Side-chain swaps in a nanobody designed against a bacterial heme-binding protein

Target, a bacterial heme-binding protein: MAIKINDFKQISLETVKEMCKAAEEKAKSISISIVFSAVDAGGNLMLLTRMENAFISSIDIAANKAFTALALKQGTHEVTPVIQPGASLYGLQLTNNCRISTFGGGLPIIVDDQVVGAIGVSGGTVEEDMSIAKYALDSINDV

Starting binder, a 113-residue nanobody (VHH): QVQLQESGGGLVQAGGSLRLSCAASGNSFRINSYGWYRQAPGKEREFVAAIWWTGLTFYADSVKGRFTISRDNAKNTVYLQMNSLKPEDTAVYYCASDYPFYWGQGTQVTVSS

Structure prediction before any mutation:
């Protein structure tokens, strides 16, 4: 019996760079400075950029948002309600060496029902980070 | 743009059941997650249940075992089956998609003693 293997798809660095450019343009348009992060389908860092004047704390936060979105196959904004006291995943944020982000700004990149990578944005309010991440994700539908 | 329309609310006696529906339209992005939230008079909106695009479901402790969230992808519709209803379940129930970006207008559920 032969070894059975699976095929997996990965997001390209070229596409990640295009998303990063879009995220930075959106951040500039609303006068905030961000950190943008992207991970591959295995959760490994592909790109992290910090705009000048972005908070140093946003480096780790953006990376964790990308990791979380990949690991849970879910936008980090949708983690928030399920980890509250009295919800079924309370305590999730303490797992994975505390890398699970519990607020918006991380999004999985999904092609043909497969997660091929994920992105994370930190630097503004949760709402601003979420809008920038969505804008970046939407930008790759035009390429 | 996602548009969400709830239905199925109403008046029911304690111990009764209702099924809420949420029809989603206008979304070309096929991977959607949905949730139900509720707001009782004088209280903050609270999480009730969620169903992620992966099929995972989540419930607030206050409704676990009594409520069931499900989805019909062919109809772009999400359901909340509510059994063993209590007066404290009285609230406006909101459907949400891609929380917190898209909300329905809400449907009233009233559970009488």
């Amino acid at each position: 019996m032969a070894i059975k293997i699976n095929d997996f798809k990965q997001i390209s660095l070229e596409t990640v760079k295009e998303m990063c450019k879009a995220a930075e343009e959106k951040a500039k348009s609303i006068s905030i400075s961000i950190v943008f992060s992207a991970v591959d389908a295995g959760g490994n860092l592909m790109l992290l950029t910090r705009m000048e004047n972005a908070f140093i704390s946003s480096i780790d936060i953006a990376a964790n948002k990308a990791f979380t979105a990949l690991a849970l196959k879910q936008g980090t904004h949708e983690v928030t309600p399920v980890i509250q006291p009295g919800a079924s995943l309370y305590g999730l944020q303490l797992t994975n060496n505390c890398r699970i982000s519990t607020f918006g700004g991380g999004l999985p990149i999904i092609v043909d029902d497969q997660v091929v990578g994920a992105i994370g944005v930190s630097g503004g309010t949760v709402e601003e980070d979420m809008s920038i991440a969505k804008y970046a994700l939407d930008s790759i539908n035009d390429v | 743009q996602v548009q969400l329309q709830e239905s199925g609310g109403g008046l029911v006696q304690a111990g009764g059941s209702l099924r809420l529906s949420c029809a989603a339209s206008g979304n070309s992005f096929r991977i959607n997650s949905y949730g139900w939230y509720r707001q009782a008079p004088g209280k903050e909106r609270e999480f009730v249940a969620a169903i992620w695009w992966t099929g995972l479901t989540f419930y607030a402790d206050s409704v676990k075992g009594r409520f069931t969230i499900s989805r019909d992808n062919a109809k772009n519709t999400v359901y909340l089956q509510m059994n063993s209803l209590k007066p404290e379940d009285t609230a406006v129930y909101y459907c949400a998609s891609d929380y917190p970006f898209y909300w329905g207008q809400g449907t009233q559920v009233t559970v009488s003693s």

The site comprised a target stretch from L72 to L89, strand and loop residues from I110 to V115, and the helical residues M130 and K134. All three binding loops (CDRs) of the nanobody and part of its framework faced this surface. Numbering is sequential along each chain and follows no antibody scheme. All structures and binding outcomes were computed; none was measured.

In round 1, the CDR2 swap T54E was checked in silico and looked like a large downgrade. Binder T54 had rested against target K73, whereas the variant could not be placed reliably on the target. Glutamate might seem a natural partner for lysine, but this position may suit a short, neutral side chain. The starting design remained the current lead.

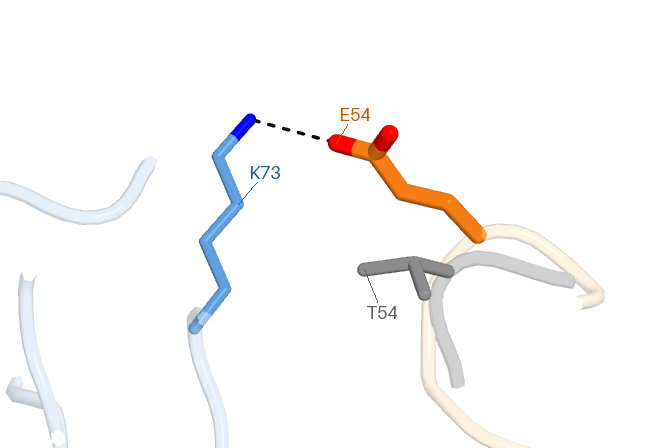
Binder swap T54E beside target K73, with the old side chain gray, the new one orange and target residues blue. Each close-up shows one of several predicted models, with close polar atoms joined by dashes; a bond that most other predictions lack is treated as absent in the text.

In round 2, the binder bearing Y59W in CDR2 and Y99F in CDR3 was predicted to engage the target far more tightly than the current lead. Binder Y59 had only grazed the target's G86–S88 loop, while W59 lay against S88 and formed backbone hydrogen bonds with it. Binder Y99 had skimmed target H77, E78 and M130; F99, lacking the hydroxyl, settled on the nonpolar ring of target P81. Binder F47 also gained contact with target A87, although binder R30 lost its salt bridge to target D113. Neither swap could be credited alone, and both were carried forward.

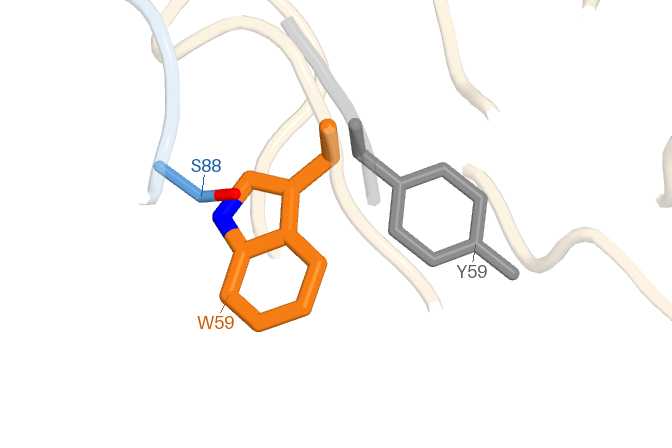
Binder swap Y59W beside target S88.

When F58L was introduced into the current lead in round 3, predicted binding declined sharply. F58, in CDR2, had covered target V82 and L89, and the variant had no dependable binding pose. Leucine is also hydrophobic, so the patch probably needed the breadth or flat shape of the ring.

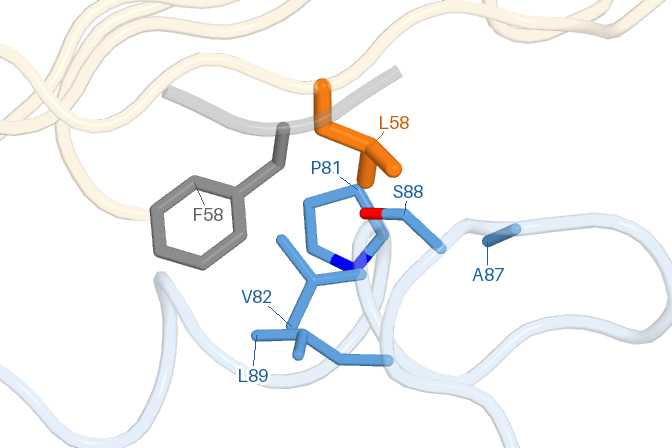
Binder swap F58L with target P81, V82, A87, S88 and L89.

After W52S in round 4, the binder was expected to show a large loss in affinity. W52, also in CDR2, had spanned target L72, Q74 and V79. Serine offers almost none of that nonpolar surface, which plausibly explained why no well-defined complex emerged.

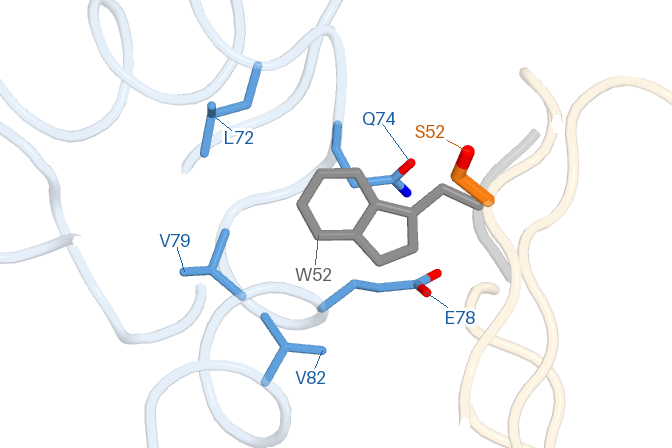
Binder swap W52S, overlaid on the earlier design's pose, with target L72, Q74, E78, V79 and V82.

Round 5 combined S33D and F58W, and modelled binding moved steeply downward. Binder S33, in CDR1, had hydrogen-bonded to target Q74, and binder F58 had sat on target V82 and L89; the variant's placement was uncertain. Aspartate may have been repelled by nearby target E78, or tryptophan may have been too bulky, but the two effects could not be separated.

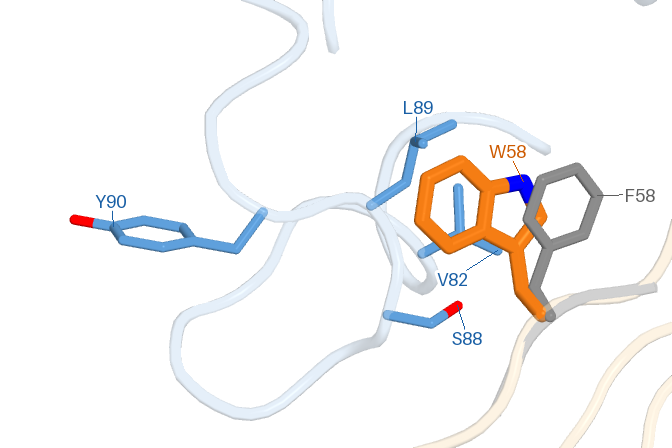
Binder swap F58W, overlaid on the earlier design's pose, with target V82, S88, L89 and Y90.

In round 6, the CDR1 swap I31R looked like an upgrade in silico. In the current lead, I31 had only brushed target D113. R31 formed a salt bridge with that aspartate and lay against target I110. Arginine, with a hydrocarbon stem and a positive tip, seemed well suited to these neighboring nonpolar and acidic residues. The swap joined Y59W and Y99F in the current lead, in which binder R30 also paired with target D113 again.

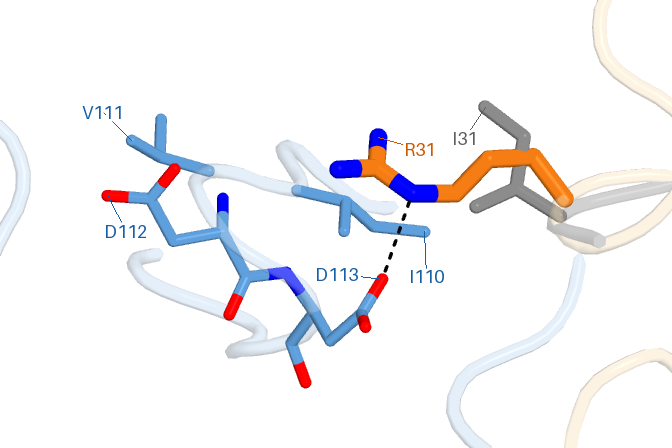
Binder swap I31R with target I110, V111, D112 and D113.

In round 7, the binder bearing the CDR2 swaps W53R and W59Y was predicted to hold the target far less tightly than the current lead. Binder W53 had hydrogen-bonded to the backbone of target K73 and covered I110, D113 and V115. R53 kept that bond and the I110 contact and added a backbone hydrogen bond with target Q74, but gave up D113 and V115. The restored Y59 kept the backbone bonds to target S88 without packing against it. Reduced packing at either position could have caused the drop.

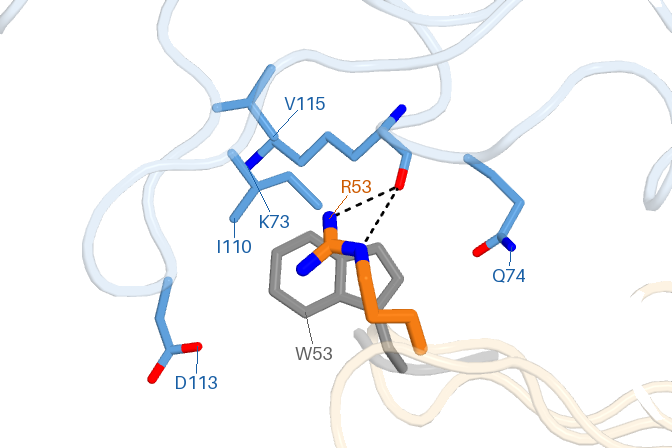
Binder swap W53R with target K73, Q74, I110, D113 and V115.

When D98S was introduced into CDR3 in round 8, computed binding declined. Binder D98 had hydrogen-bonded to target H77 and formed a salt bridge with K134, despite lying near the like-charged E78. S98 touched target E78 and made a backbone hydrogen bond with H77, but lost the salt bridge. Binder Y37 and F99 also came off target P81, with F99 turning to H77 and L107. These losses apparently outweighed any relief of charge repulsion.

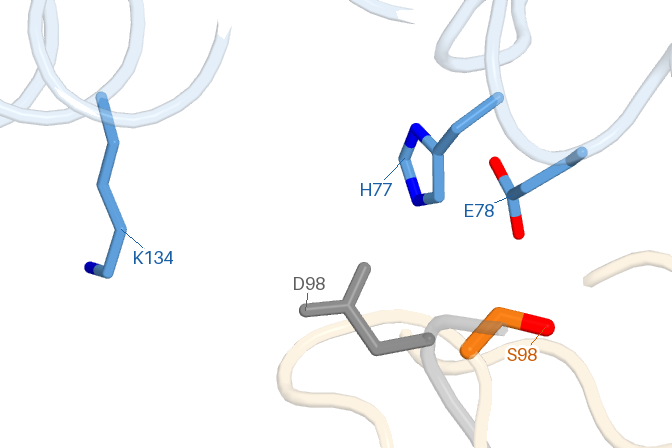
Binder swap D98S with target H77, E78 and K134.

After F99Q in round 9, the binder showed a predicted loss in affinity relative to the current lead. Where phenylalanine had rested on target P81, glutamine made only glancing contact with H77, E78 and P81. Binder Y37 also lost target P81, and binder F101 lost target H77. A flexible polar side chain was probably a poor replacement for a ring against proline.

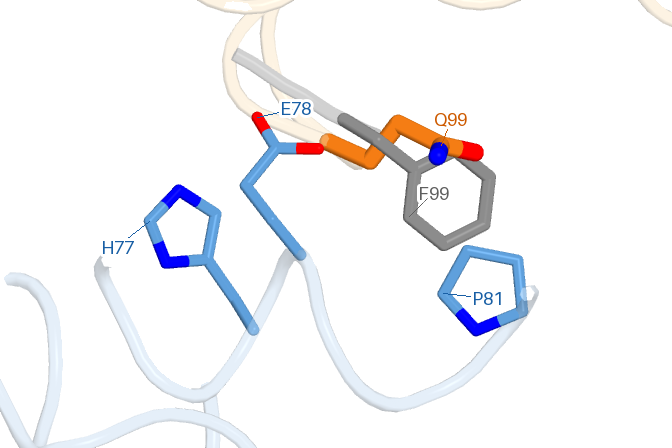
Binder swap F99Q with target H77, E78 and P81.

Round 10 paired R30S with F101D, and modelled binding moved neither clearly up nor down. Binder S30 gave up the salt bridge to target D113. In CDR3, D101 exchanged phenylalanine's packing on target H77 and M130 for a salt bridge with K134, and binder F99 gained contact with target T80. Gains and losses may have cancelled, or neither position mattered greatly. The current lead was kept.

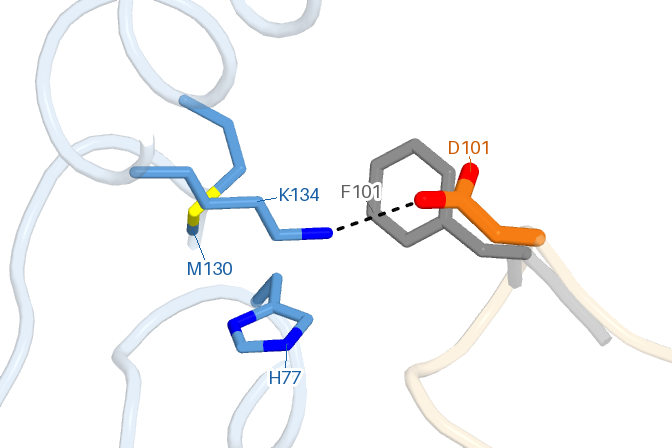
Binder swap F101D with target H77, M130 and K134.

In round 11, T54D and F99L were checked together in silico and looked like a downgrade. Binder D54 hydrogen-bonded to target Q74 in place of threonine's contact with K73, while binder L99 scarcely reached target P81. As with F99Q, binder Y37 and F101 lost their respective contacts with target P81 and H77. This again suggested a role for the ring, although T54D may have contributed.

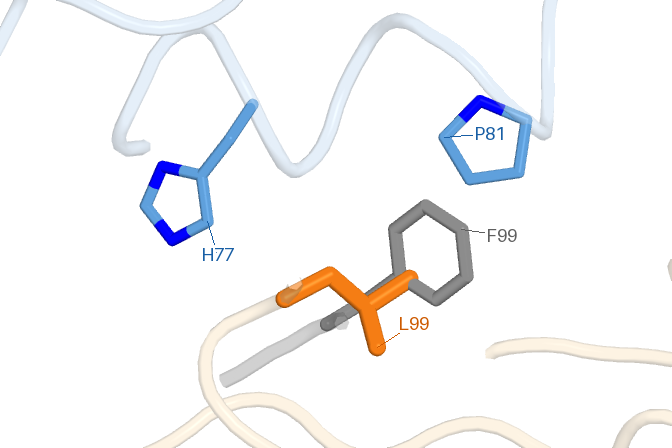
Binder swap F99L with target H77 and P81.

In round 12, the binder bearing D98Y was predicted to engage the target far less tightly than the current lead. Y98 lay against target E78 and P81 and made a backbone hydrogen bond with H77, but the salt bridge to K134 was gone. Binder Y37 and F99 left target P81, and binder F47 left target V82. The bulky ring seemed to gain its contacts at its neighbors' expense.

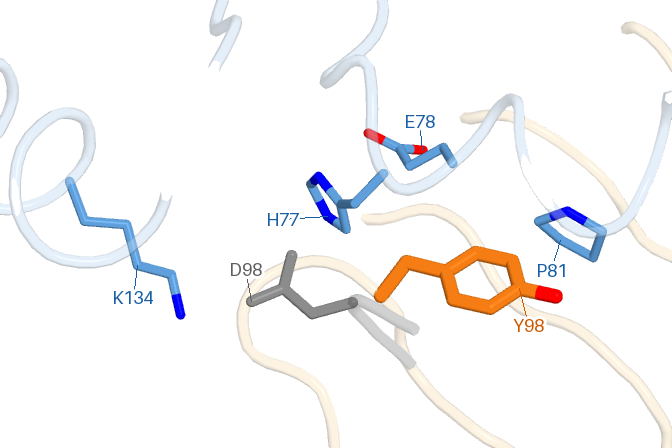
Binder swap D98Y with target H77, E78, P81 and K134.

With S33H and F58I in round 13, binding moved far downward according to the model. No credible pose remained to show the fate of the hydrogen bond to target Q74 or the packing on target V82 and L89. Histidine may have crowded a small space, and isoleucine, like leucine, lacks the flat ring; either could have been responsible.

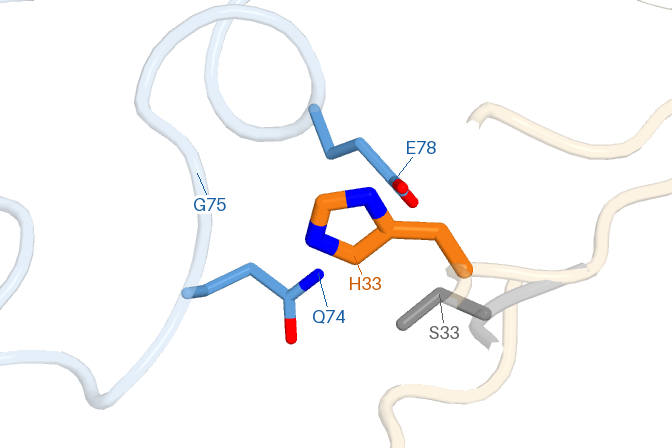
Binder swap S33H, overlaid on the earlier design's pose, with target Q74, G75 and E78.

When W53L and D98N were introduced in round 14, predicted binding fell greatly. Binder L53 touched target Q74 and I110 but lost the hydrogen bond to K73 and the contacts with D113 and V115. Binder N98 made a backbone hydrogen bond with target E78 in place of aspartate's links to H77 and K134. Both the smaller side chain and the missing charge were plausible causes.

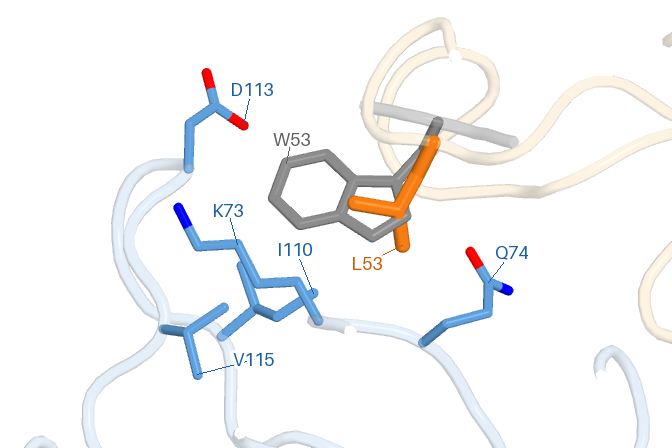
Binder swap W53L with target K73, Q74, I110, D113 and V115.

After R31K and S33N in round 15, the binder was expected to lose affinity relative to the current lead. Binder K31 retained the salt bridge to target D113 but not the contact with I110. Binder N33 kept the hydrogen bond to target Q74 and added bonding and packing with E78. The lost nonpolar contact may have mattered, or asparagine may have carried a cost that its contacts did not reveal.

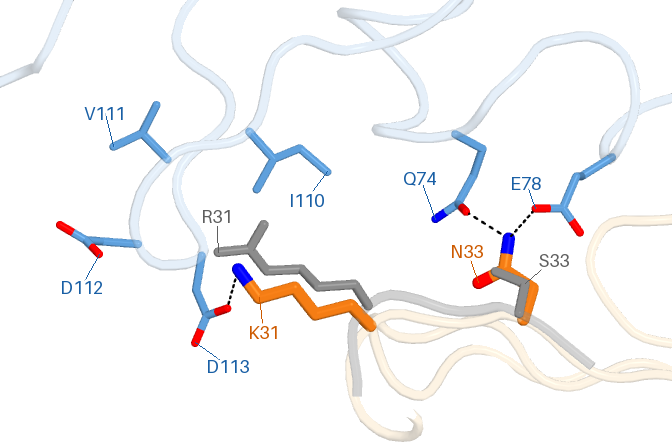
Binder swaps R31K and S33N with target Q74, E78, I110, V111, D112 and D113.

The best design overall was that of round 6, which carried I31R, Y59W and Y99F and was predicted to bind far better than the start. Its sequence was: QVQLQESGGGLVQAGGSLRLSCAASGNSFRRNSYGWYRQAPGKEREFVAAIWWTGLTFWADSVKGRFTISRDNAKNTVYLQMNSLKPEDTAVYYCASDFPFYWGQGTQVTVSS

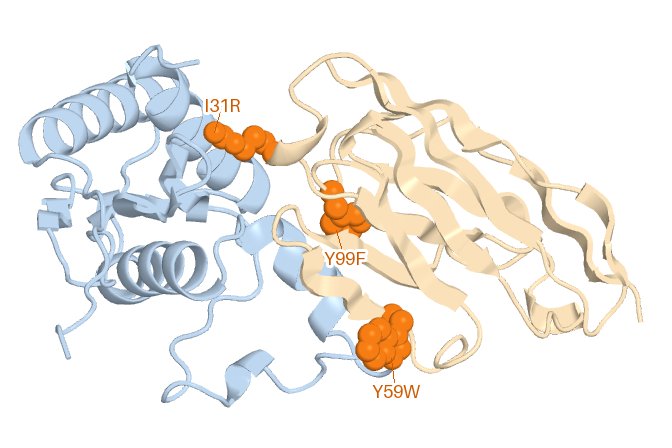
The whole final complex, with the target pale blue, the binder pale orange and the side chains that differ from the start as orange spheres.

The predictions favored an aromatic core in the binder's CDR2: W52 against target L72, Q74 and V79, and F58 against target V82 and L89. They also favored binder W53 across target K73, I110 and V115 and binder W59 beside target S88, although those two were tested only in paired swaps. Target P81 was best served by a phenyl ring at binder position 99, alongside framework Y37 and F47. The preferred charges were arginine at binder position 31, reaching target D113 and I110, and aspartate at 98, linking target H77 and K134.

Small polar residues were retained at binder positions 33 and 54, though 33 was never varied alone, while 30 and 101 tolerated a joint change. The predictions argued against shrinking the aromatic residues, placing an acid at 54 or removing the one at 98. They also gave little reason to trade established packing for extra hydrogen bonds.